# Fitting a nanobody to a nucleotidyl transferase domain

A surface that mixes oily and charged side chains poses a chemical problem. Burying the oily groups is favorable, but burying a charge costs it its water, so a binder must supply a partner or leave it exposed. The target here is such a surface, on a polymerase nucleotidyl transferase domain-containing protein from Verrucomicrobiota.

Target sequence, possibly one domain of the protein: MKARRLIREDTLRDPRYPAHKIADQLLPYLRVLVEQFQPHRVILFGSYAYGQPNRDSDVDLLIIKELRQSPLKEAIAIRQAWWPVRKVSASLPFDLLVIDEAGHRERLEHAAGFYDRAVSEGLTLA

Starting nanobody: EVQLVESGGGLVQPGGSLRLSCAASGRTSSISIMGWFRQAPGQEREFVALIFWRFGIADYSDSAKGRFTISRDNAKNTVYLQMNSLKPEDTGVYFCAAWAPSPTDEVYWGQGTQVTVSS

The two are predicted to dock like this:
Amino acid sequence: MKARRLIREDTLRDPRYPAHKIADQLLPYLRVLVEQFQPHRVILFGSYAYGQPNRDSDVDLLIIKELRQSPLKEAIAIRQAWWPVRKVSASLPFDLLVIDEAGHRERLEHAAGFYDRAVSEGLTLA
Amino acid sequence: EVQLVESGGGLVQPGGSLRLSCAASGRTSSISIMGWFRQAPGQEREFVALIFWRFGIADYSDSAKGRFTISRDNAKNTVYLQMNSLKPEDTGVYFCAAWAPSPTDEVYWGQGTQVTVSS
């Protein structure tokens, strides 16, 4: 219930963005992510945000959250929580970039090319 | 499958430096994260540093910040860990790890390289 109020479904379903084509498949994953990991922000970037995705395209997520363990273990924990969703929805090829607020601010200050685009042109979905 | 081969470990005095290398081979196009973990005797394996491969973004444990630098060479599918100002508590086996989320969501580990910082 609370997760649905935090997810920007209107943005996800906007036909101007390629992501709208996978909105129904993506929403269950986003609900689990928000409910169980309480991210500060979730940004969809890459081809599903501002490119031309194909069958092999990754679903690229920038997840800004408090890190309680290594970023690798955080990413693994998220995918483990997603396992039940894969049984009732399409399996999506996620690629996760998990960082905390300090790391986010540092990268904005140092302006890595892809990162600036991800933040400015990506779709904030939660 | 991804195979990881570490090198660069050794014996060094406190305050010294070492540079670890990890070369990836096999299905490397699926790698999303590469990084370094370490394990001291009687301890659990702990995070040291990682790099988000496609994005080139690095992250570090508190103990590594300011002393260690992770970097990558895309052409060689290789990640490096430059370790400076080494302390005895840095002693352990350093493992390279690579995570390939698609299609199998597997973590691959190297066999480890020993780092010993001894007075």
């Amino acid at each position: 219930m609370k997760a649905r109020r935090l997810i920007r479904e209107d943005t996800l379903r906007d036909p101007r963005y390629p992501a709208h084509k996978i909105a129904d498949q993506l929403l269950p994953y986003l609900r689990v992510l928000v409910e169980q990991f309480q991210p500060h922000r979730v940004i969809l970037f890459g081809s599903y945000a501002y490119g031309q995705p194909n069958r092999d395209s990754d679903v690229d997520l920038l997840i800004i959250k408090e890190l309680r363990q290594s970023p690798l273990k955080e990413a693994i924990a998220i995918r483990q929580a997603w396992w039940p969703v894969r049984k009732v929805s399409a399996s999506l090829p996620f690629d996760l970039l998990v960082i905390d607020e300090a790391g986010h601010r540092e990268r904005l200050e140092h302006a890595a090319g892809f990162y600036d685009r991800a933040v400015s042109e990506g779709l904030t979905l939660a | 499958e991804v195979q990881l081969v570490e090198s660069g470990g050794g014996l060094v005095q406190p305050g010294g430096s070492l540079r670890l290398s990890c070369a990836a081979s096999g299905r490397t196009s699926s790698i999303s994260i590469m990084g370094w973990f370490r394990q001291a005797p009687g301890q659990e394996r702990e995070f040291v540093a990682l790099i988000f491969w496609r994005f080139g973004i690095a992250d570090y444990s508190d103990s590594a910040k300011g002393r260690f630098t992770i970097s990558r060479d895309n052409a060689k599918n290789t990640v490096y860990l430059q370790m400076n100002s080494l302390k005895p508590e840095d002693t352990g086996v350093y493992f390279c790890a690579a995570w390939a989320p698609s299609p199998t969501d597997e973590v691959y580990w190297g066999q480890g390289t020993q780092v010993t910082v001894s007075s």

All structures and effects on binding are computed estimates, and none has been tested by experiment. Numbering runs sequentially along each chain, without an antibody scheme. Changes are always in the binder, and each mutant is built on the running best and compared with it. The starting design has no reliably modeled position on the target.

## In and around CDR2

What does R54A/F55Y/I57V do in CDR2?

Result: The mutant comes out behind in the prediction. It removes a positive charge, adds a hydroxyl to a ring and shortens an oily side chain. Neither design docks convincingly, so contacts cannot explain the difference.

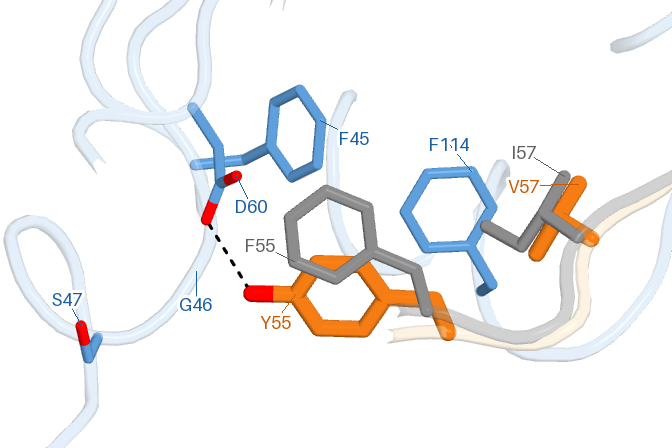
F55Y and I57V near target Phe45, Asp60 and Phe114, with the old binder laid onto the new pose; old side chains are gray, new ones orange and target residues blue. Dashes in these pictures mark polar contacts in a single prediction; only those that persist from model to model count as bonds in the text.

Does T104S, in CDR3, matter?

Result: The prediction is essentially unchanged, and the starting design stays. Serine keeps threonine's hydroxyl without its methyl group, and it finds no consistent partner on the target.

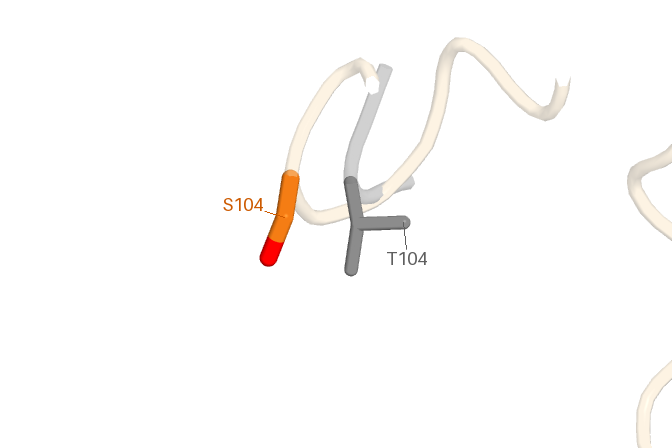
T104S, with no target residue near enough to draw.

What about a larger CDR2 ring, with F52W?

Result: This change is expected to help, and it becomes the running best. A defined pose emerges, with binder Trp52 against target Pro71 and Ala75 on a helix and Leu96, Leu97 and Val98 on a strand. The broad indole probably spans this nonpolar patch better than phenylalanine can.

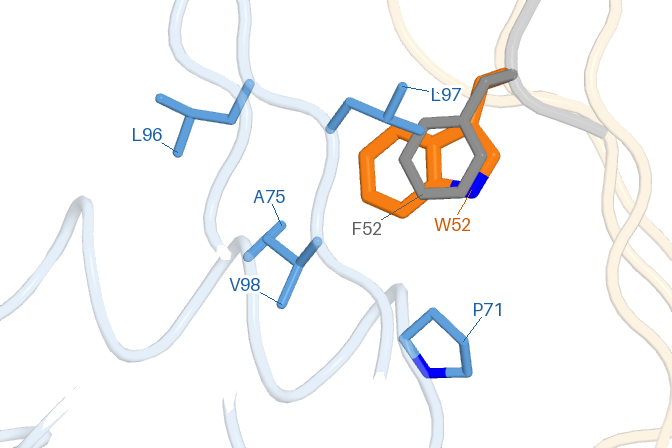
F52W with target Pro71, Ala75, Leu96, Leu97 and Val98.

How does I33N/W52Y/R54K fare?

Result: It falls far behind in the prediction, and the pose becomes uncertain. Before, Ile33 in CDR1 touched target Leu72, Trp52 covered the nonpolar patch, and Arg54 formed salt bridges with target Asp58, Asp60 and Asp95. Making two oily contacts more polar may be the cost, though no change is isolated.

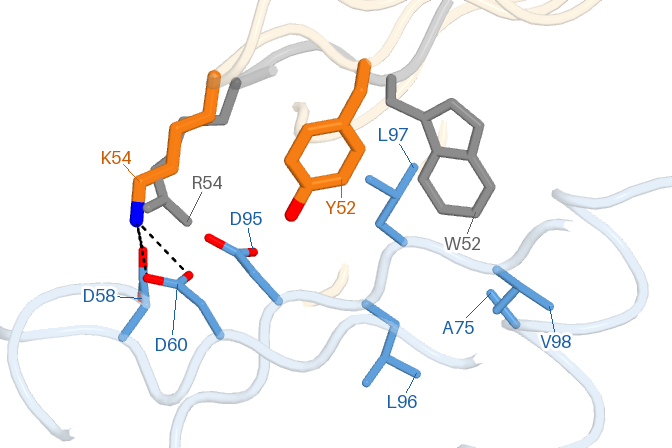
W52Y and R54K with target Asp58, Asp60, Asp95 and Leu96 to Val98.

What happens with F55W in CDR2?

Result: The change is expected to help greatly and is carried forward. Like the phenylalanine, binder Trp55 lies against target Phe45, Asp95, Leu97 and Phe114. Since the partners are the same, the larger ring plausibly fills the space better. The gain comes despite a lost hydrogen bond from binder Ser32 to target Asp95.

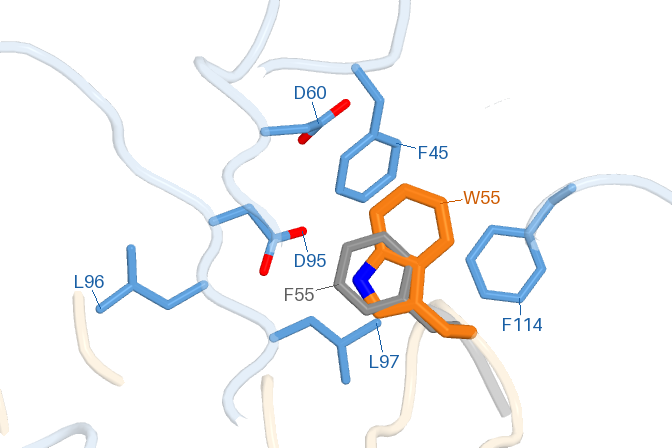
F55W among target Phe45, Asp60, Asp95, Leu96, Leu97 and Phe114.

Where does R54K/A58T/P101G lead?

Result: The prediction puts it far behind. Lys54 keeps salt bridges to target Asp58 and Asp60 but misses Asp95. Thr58 preserves alanine's backbone hydrogen bond to target Arg107. In CDR3, Gly101 gives up proline's packing and backbone hydrogen bond with target Arg79. Binder Pro103 gains a hydrogen bond to target Arg86, while Trp52 loses target Val98. The loss cannot be assigned to one change.

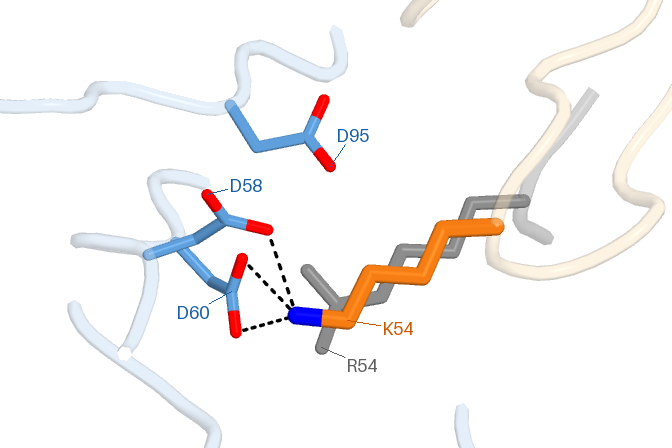
R54K facing target Asp58, Asp60 and Asp95.

What is the effect of W55K/A58M/P101V?

Result: These changes are expected to hurt badly, and no dependable pose remains. Lysine puts a charge where Trp55 met a largely hydrophobic pocket, a likely mismatch. The backbone bonds from binder positions 58 and 101 to target Arg107 and Arg79 can no longer be placed either.

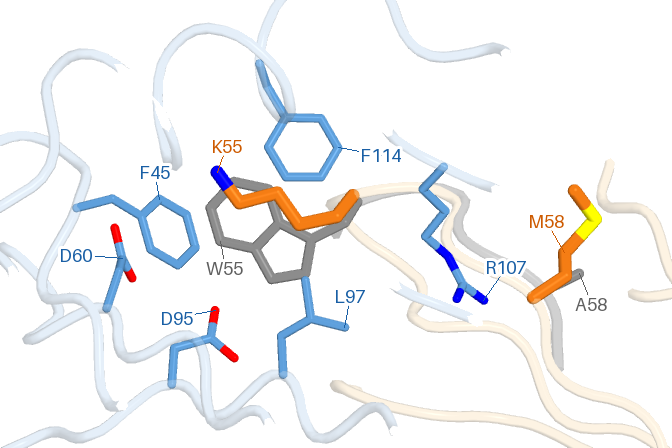
W55K and A58M laid onto the earlier pose, near target Phe45, Leu97, Arg107 and Phe114.

And R54D/I57A/D59A, all in CDR2?

Result: This mutant trails by a wide margin in the prediction, with its placement unresolved. Asp54 would bring a negative charge to three target aspartates. Ala57 has little bulk to replace isoleucine against target Leu97, Arg107, Phe114 and Tyr115, and Ala59 cannot keep aspartate's salt bridge to target Arg107. Any of these could contribute.

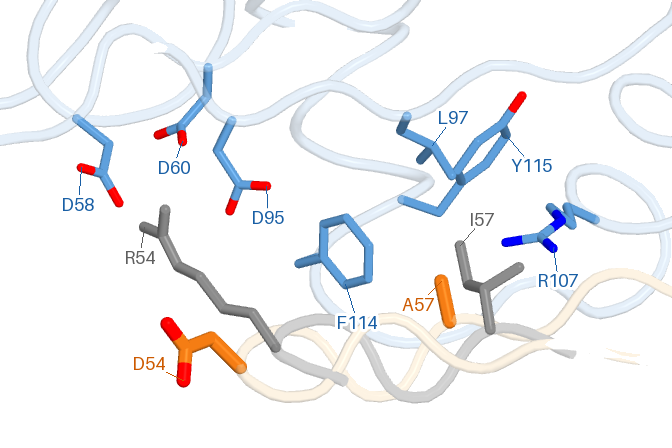
R54D and I57A with target Asp58, Asp60, Asp95, Leu97, Arg107, Phe114 and Tyr115.

## CDR3 and the facing helix

What does W99D/P101G do in CDR3?

Result: It comes out ahead in the prediction and becomes the running best. Trp99 lay against target Leu72, Ala75, Ile76 and Arg79. Asp99 keeps the last two contacts and adds a salt bridge to Arg79, which Gly101 only grazes. Binder Ser32 regains its bond to target Asp95, and Trp52 trades packing on target Leu96 for a hydrogen bond to its backbone. Charge pairing may outweigh the lost bulk, although both changes share the credit.

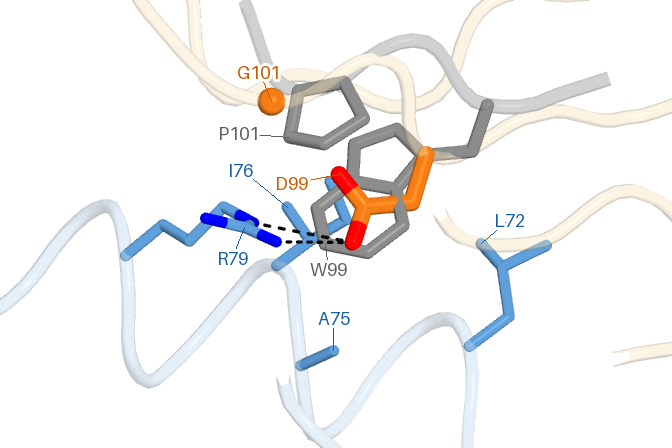
W99D and P101G beside target Leu72, Ala75, Ile76 and Arg79.

How does W52Y/I57F/G101T compare?

Result: A large loss is predicted. Tyr52 keeps target Leu97 but loses Pro71 and Ile99, and its hydrogen bond moves from the target's Leu96 backbone to Val98. Phe57 retains isoleucine's partners, and Thr101 reaches target Phe94. Both mutants containing Tyr52 fare poorly, which suggests, without proving, that the indole's breadth matters.

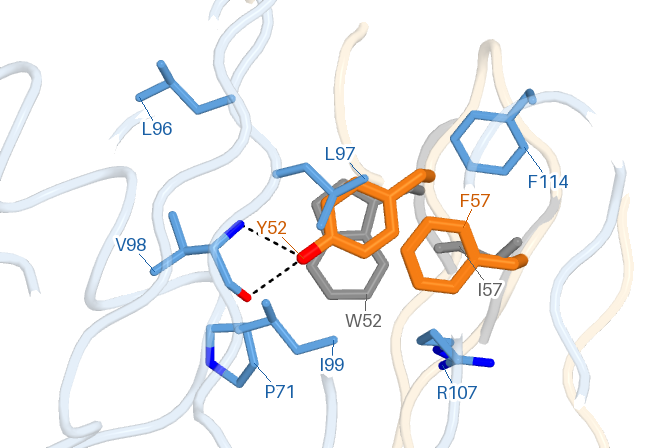
W52Y and I57F with target Pro71, Leu96 to Ile99, Arg107 and Phe114.

What follows from A98K/V107E in CDR3?

Result: The pair is expected to hurt substantially. Binder Val107 rested on target Leu72 and Ile76, whereas glutamate makes no lasting contact. Lys98, like the alanine, only brushes the helix. Neither charge finds a partner on the target, and this oily stretch probably suits them poorly.

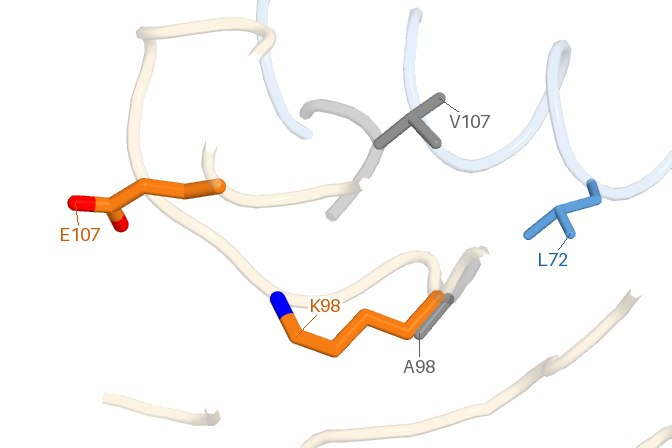
A98K and V107E near target Leu72, with the old binder laid onto the new pose.

What about R54K/D105G/E106K?

Result: The mutant moves ahead in the prediction and is carried forward. Lys54 pairs with target Asp58 and Asp60, dropping Asp95. In CDR3, Gly105 loses aspartate's salt bridge to target Arg86 but keeps the backbone bond to Gln80, and binder position 106 stays peripheral. Binder Pro103 and Thr104 now settle on target Trp83, with Pro103 also against Arg86. Glycine may let the loop fit more closely. Lysine is evidently tolerated at 54, though not shown to help.

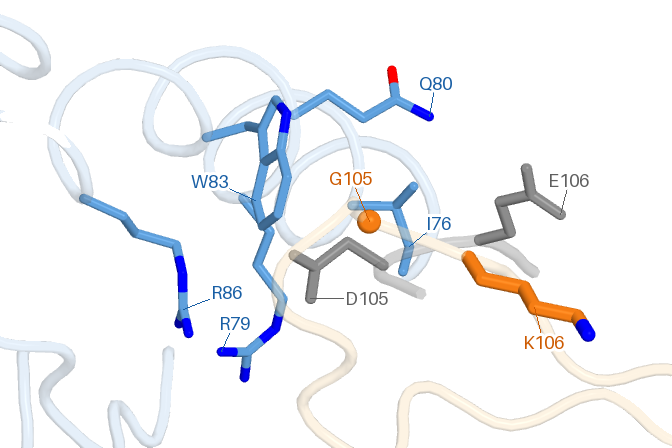
D105G and E106K near target Ile76, Arg79, Gln80, Trp83 and Arg86.

Does G101D make a difference?

Result: It comes out about level in the prediction, so Gly101 stays. Where glycine made little contact, aspartate forms salt bridges with target Arg79 and Arg86 and a hydrogen bond to the target's Phe94 backbone. Binder Pro103 loses its packing on Arg86. That loss and the cost of dehydrating the charges may cancel the new bonds.

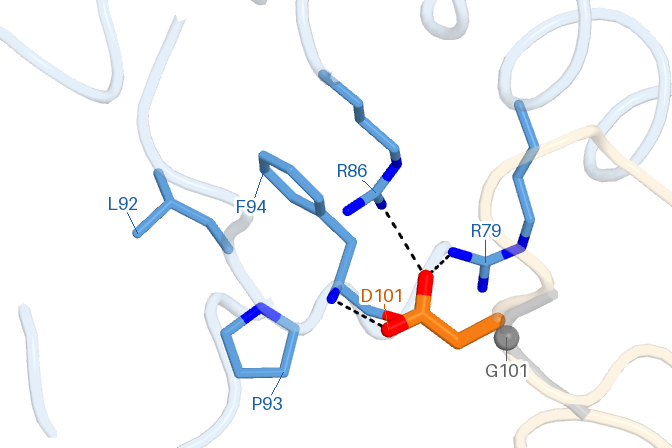
G101D with target Arg79, Arg86, Leu92, Pro93 and Phe94.

## CDR1 and the neighboring loops

How does S32L/I33R/I57V turn out?

Result: The prediction leaves it far behind. In CDR1, Leu32 cannot make serine's hydrogen bond to target Asp95. Arg33 keeps target Leu72 and pairs with Asp95, but sits close to target Arg79, a likely repulsion. In CDR2, the shorter Val57 loses target Leu97. A new salt bridge is not enough to offset the rest.

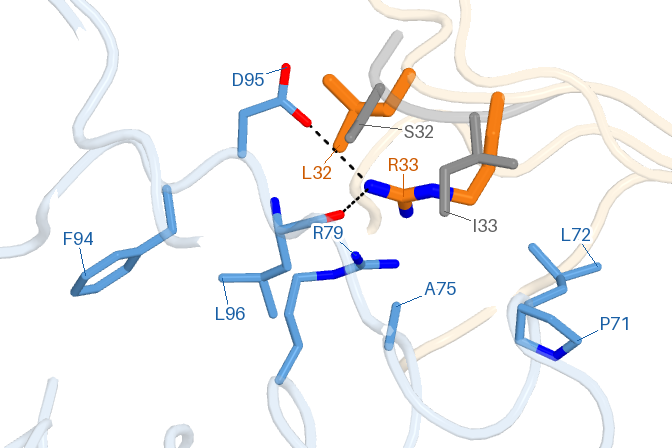
S32L and I33R near target Leu72, Arg79, Phe94, Asp95 and Leu96.

What does T104G do in CDR3?

Result: The predicted effect is negligible, and Thr104 is retained. Glycine gives up threonine's packing on target Trp83, and binder Gly105 loses its bond to target Gln80. These contacts appear dispensable.

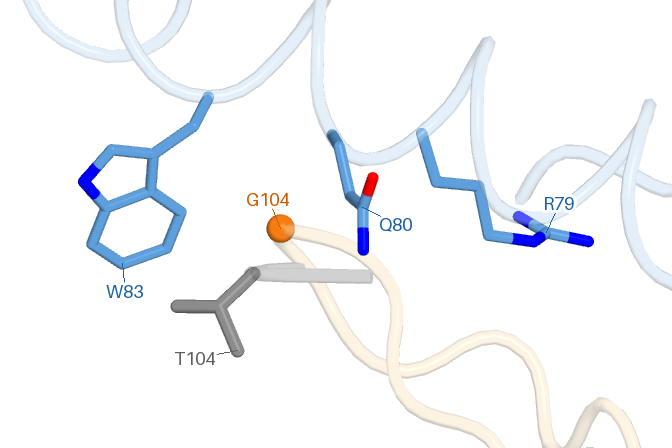
T104G near target Arg79, Gln80 and Trp83.

What comes of I33L/D99E?

Result: Together they are expected to hurt considerably. Leu33 still touches target Leu72. The longer Glu99 keeps the salt bridge to target Arg79 but packs on Leu72 instead of Ile76. Binder Ser32 loses target Asp95, and Pro103 loses target Trp83. Even chemically conservative changes may shift the loops, though these contacts only partly explain so large a drop.

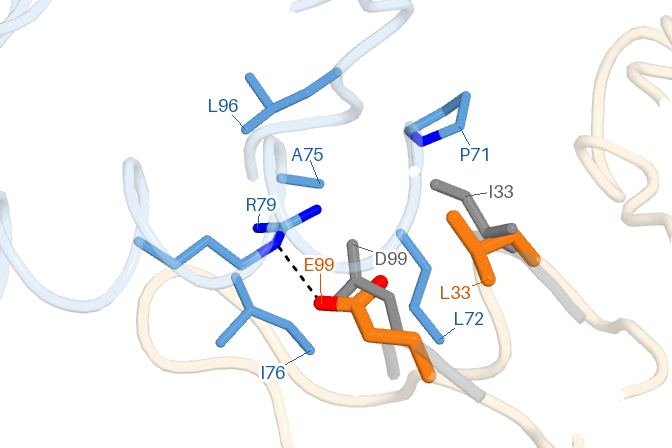
I33L and D99E with target Leu72, Ile76 and Arg79.

What happens with I33F/I57F/V107I?

Result: This mutant lands far behind in the prediction, without a trustworthy pose. All three changes enlarge oily side chains: binder 33 faced target Leu72, 57 faced Leu97, Arg107 and Phe114, and 107 faced Leu72 and Ile76. Crowding is plausible, but no dependable contacts confirm it.

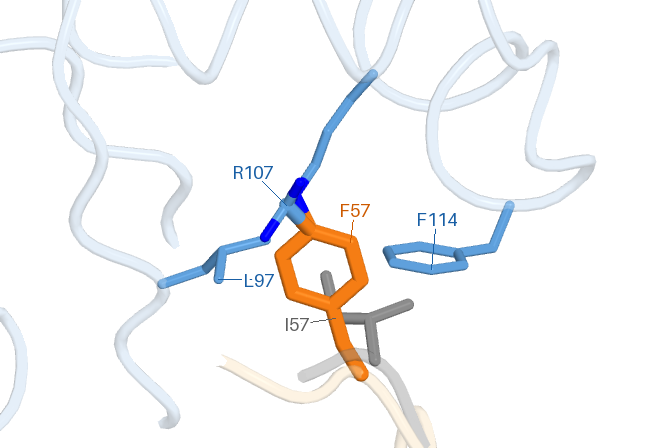
I57F beside target Leu97, Arg107 and Phe114.

## The whole interface

The best design carries F52W/R54K/F55W/W99D/P101G/D105G/E106K. It comes out far ahead of the start in the prediction, with a confidently modeled interface.

Final sequence: EVQLVESGGGLVQPGGSLRLSCAASGRTSSISIMGWFRQAPGQEREFVALIWWKWGIADYSDSAKGRFTISRDNAKNTVYLQMNSLKPEDTGVYFCAADAGSPTGKVYWGQGTQVTVSS

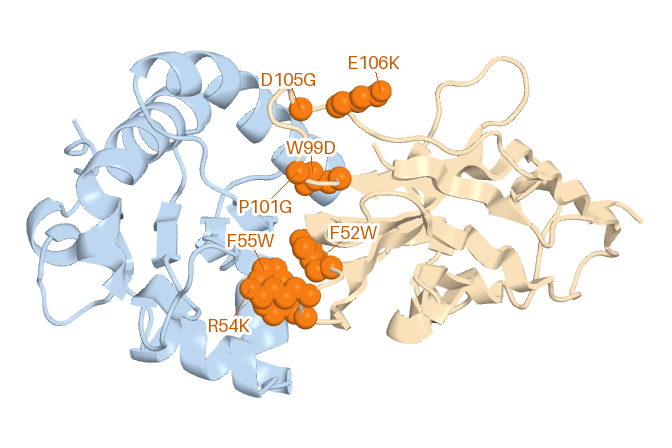
The final complex, with the target pale blue, the binder pale orange and side chains that differ from the start as orange spheres.

The predictions most clearly favor tryptophan at binder positions 52 and 55, each supported by a single change. Trp52 covers target Pro71, Leu97 and Ile99, while Trp55 meets target Phe45, Leu97 and Phe114.

Other preferences rest on combined changes and are less certain. The predictions favor lysine or arginine at binder 54, facing target Asp58 and Asp60, and aspartate at 99, facing target Arg79. They also favor keeping binder Ser32 for its bond to target Asp95, Ile33 and Val107 against the target's Leu72 helix, and Ile57 beside target Phe114. Glycine at binder 105 accompanies Pro103 packing on target Trp83, while positions 101 and 104 allow some variation.

The predictions disfavor mutants that put charges on the oily patches, set like charges together, or resize the aliphatic side chains at binder 33, 57 and 107. Extra salt bridges alone bring no assured gain in predicted binding.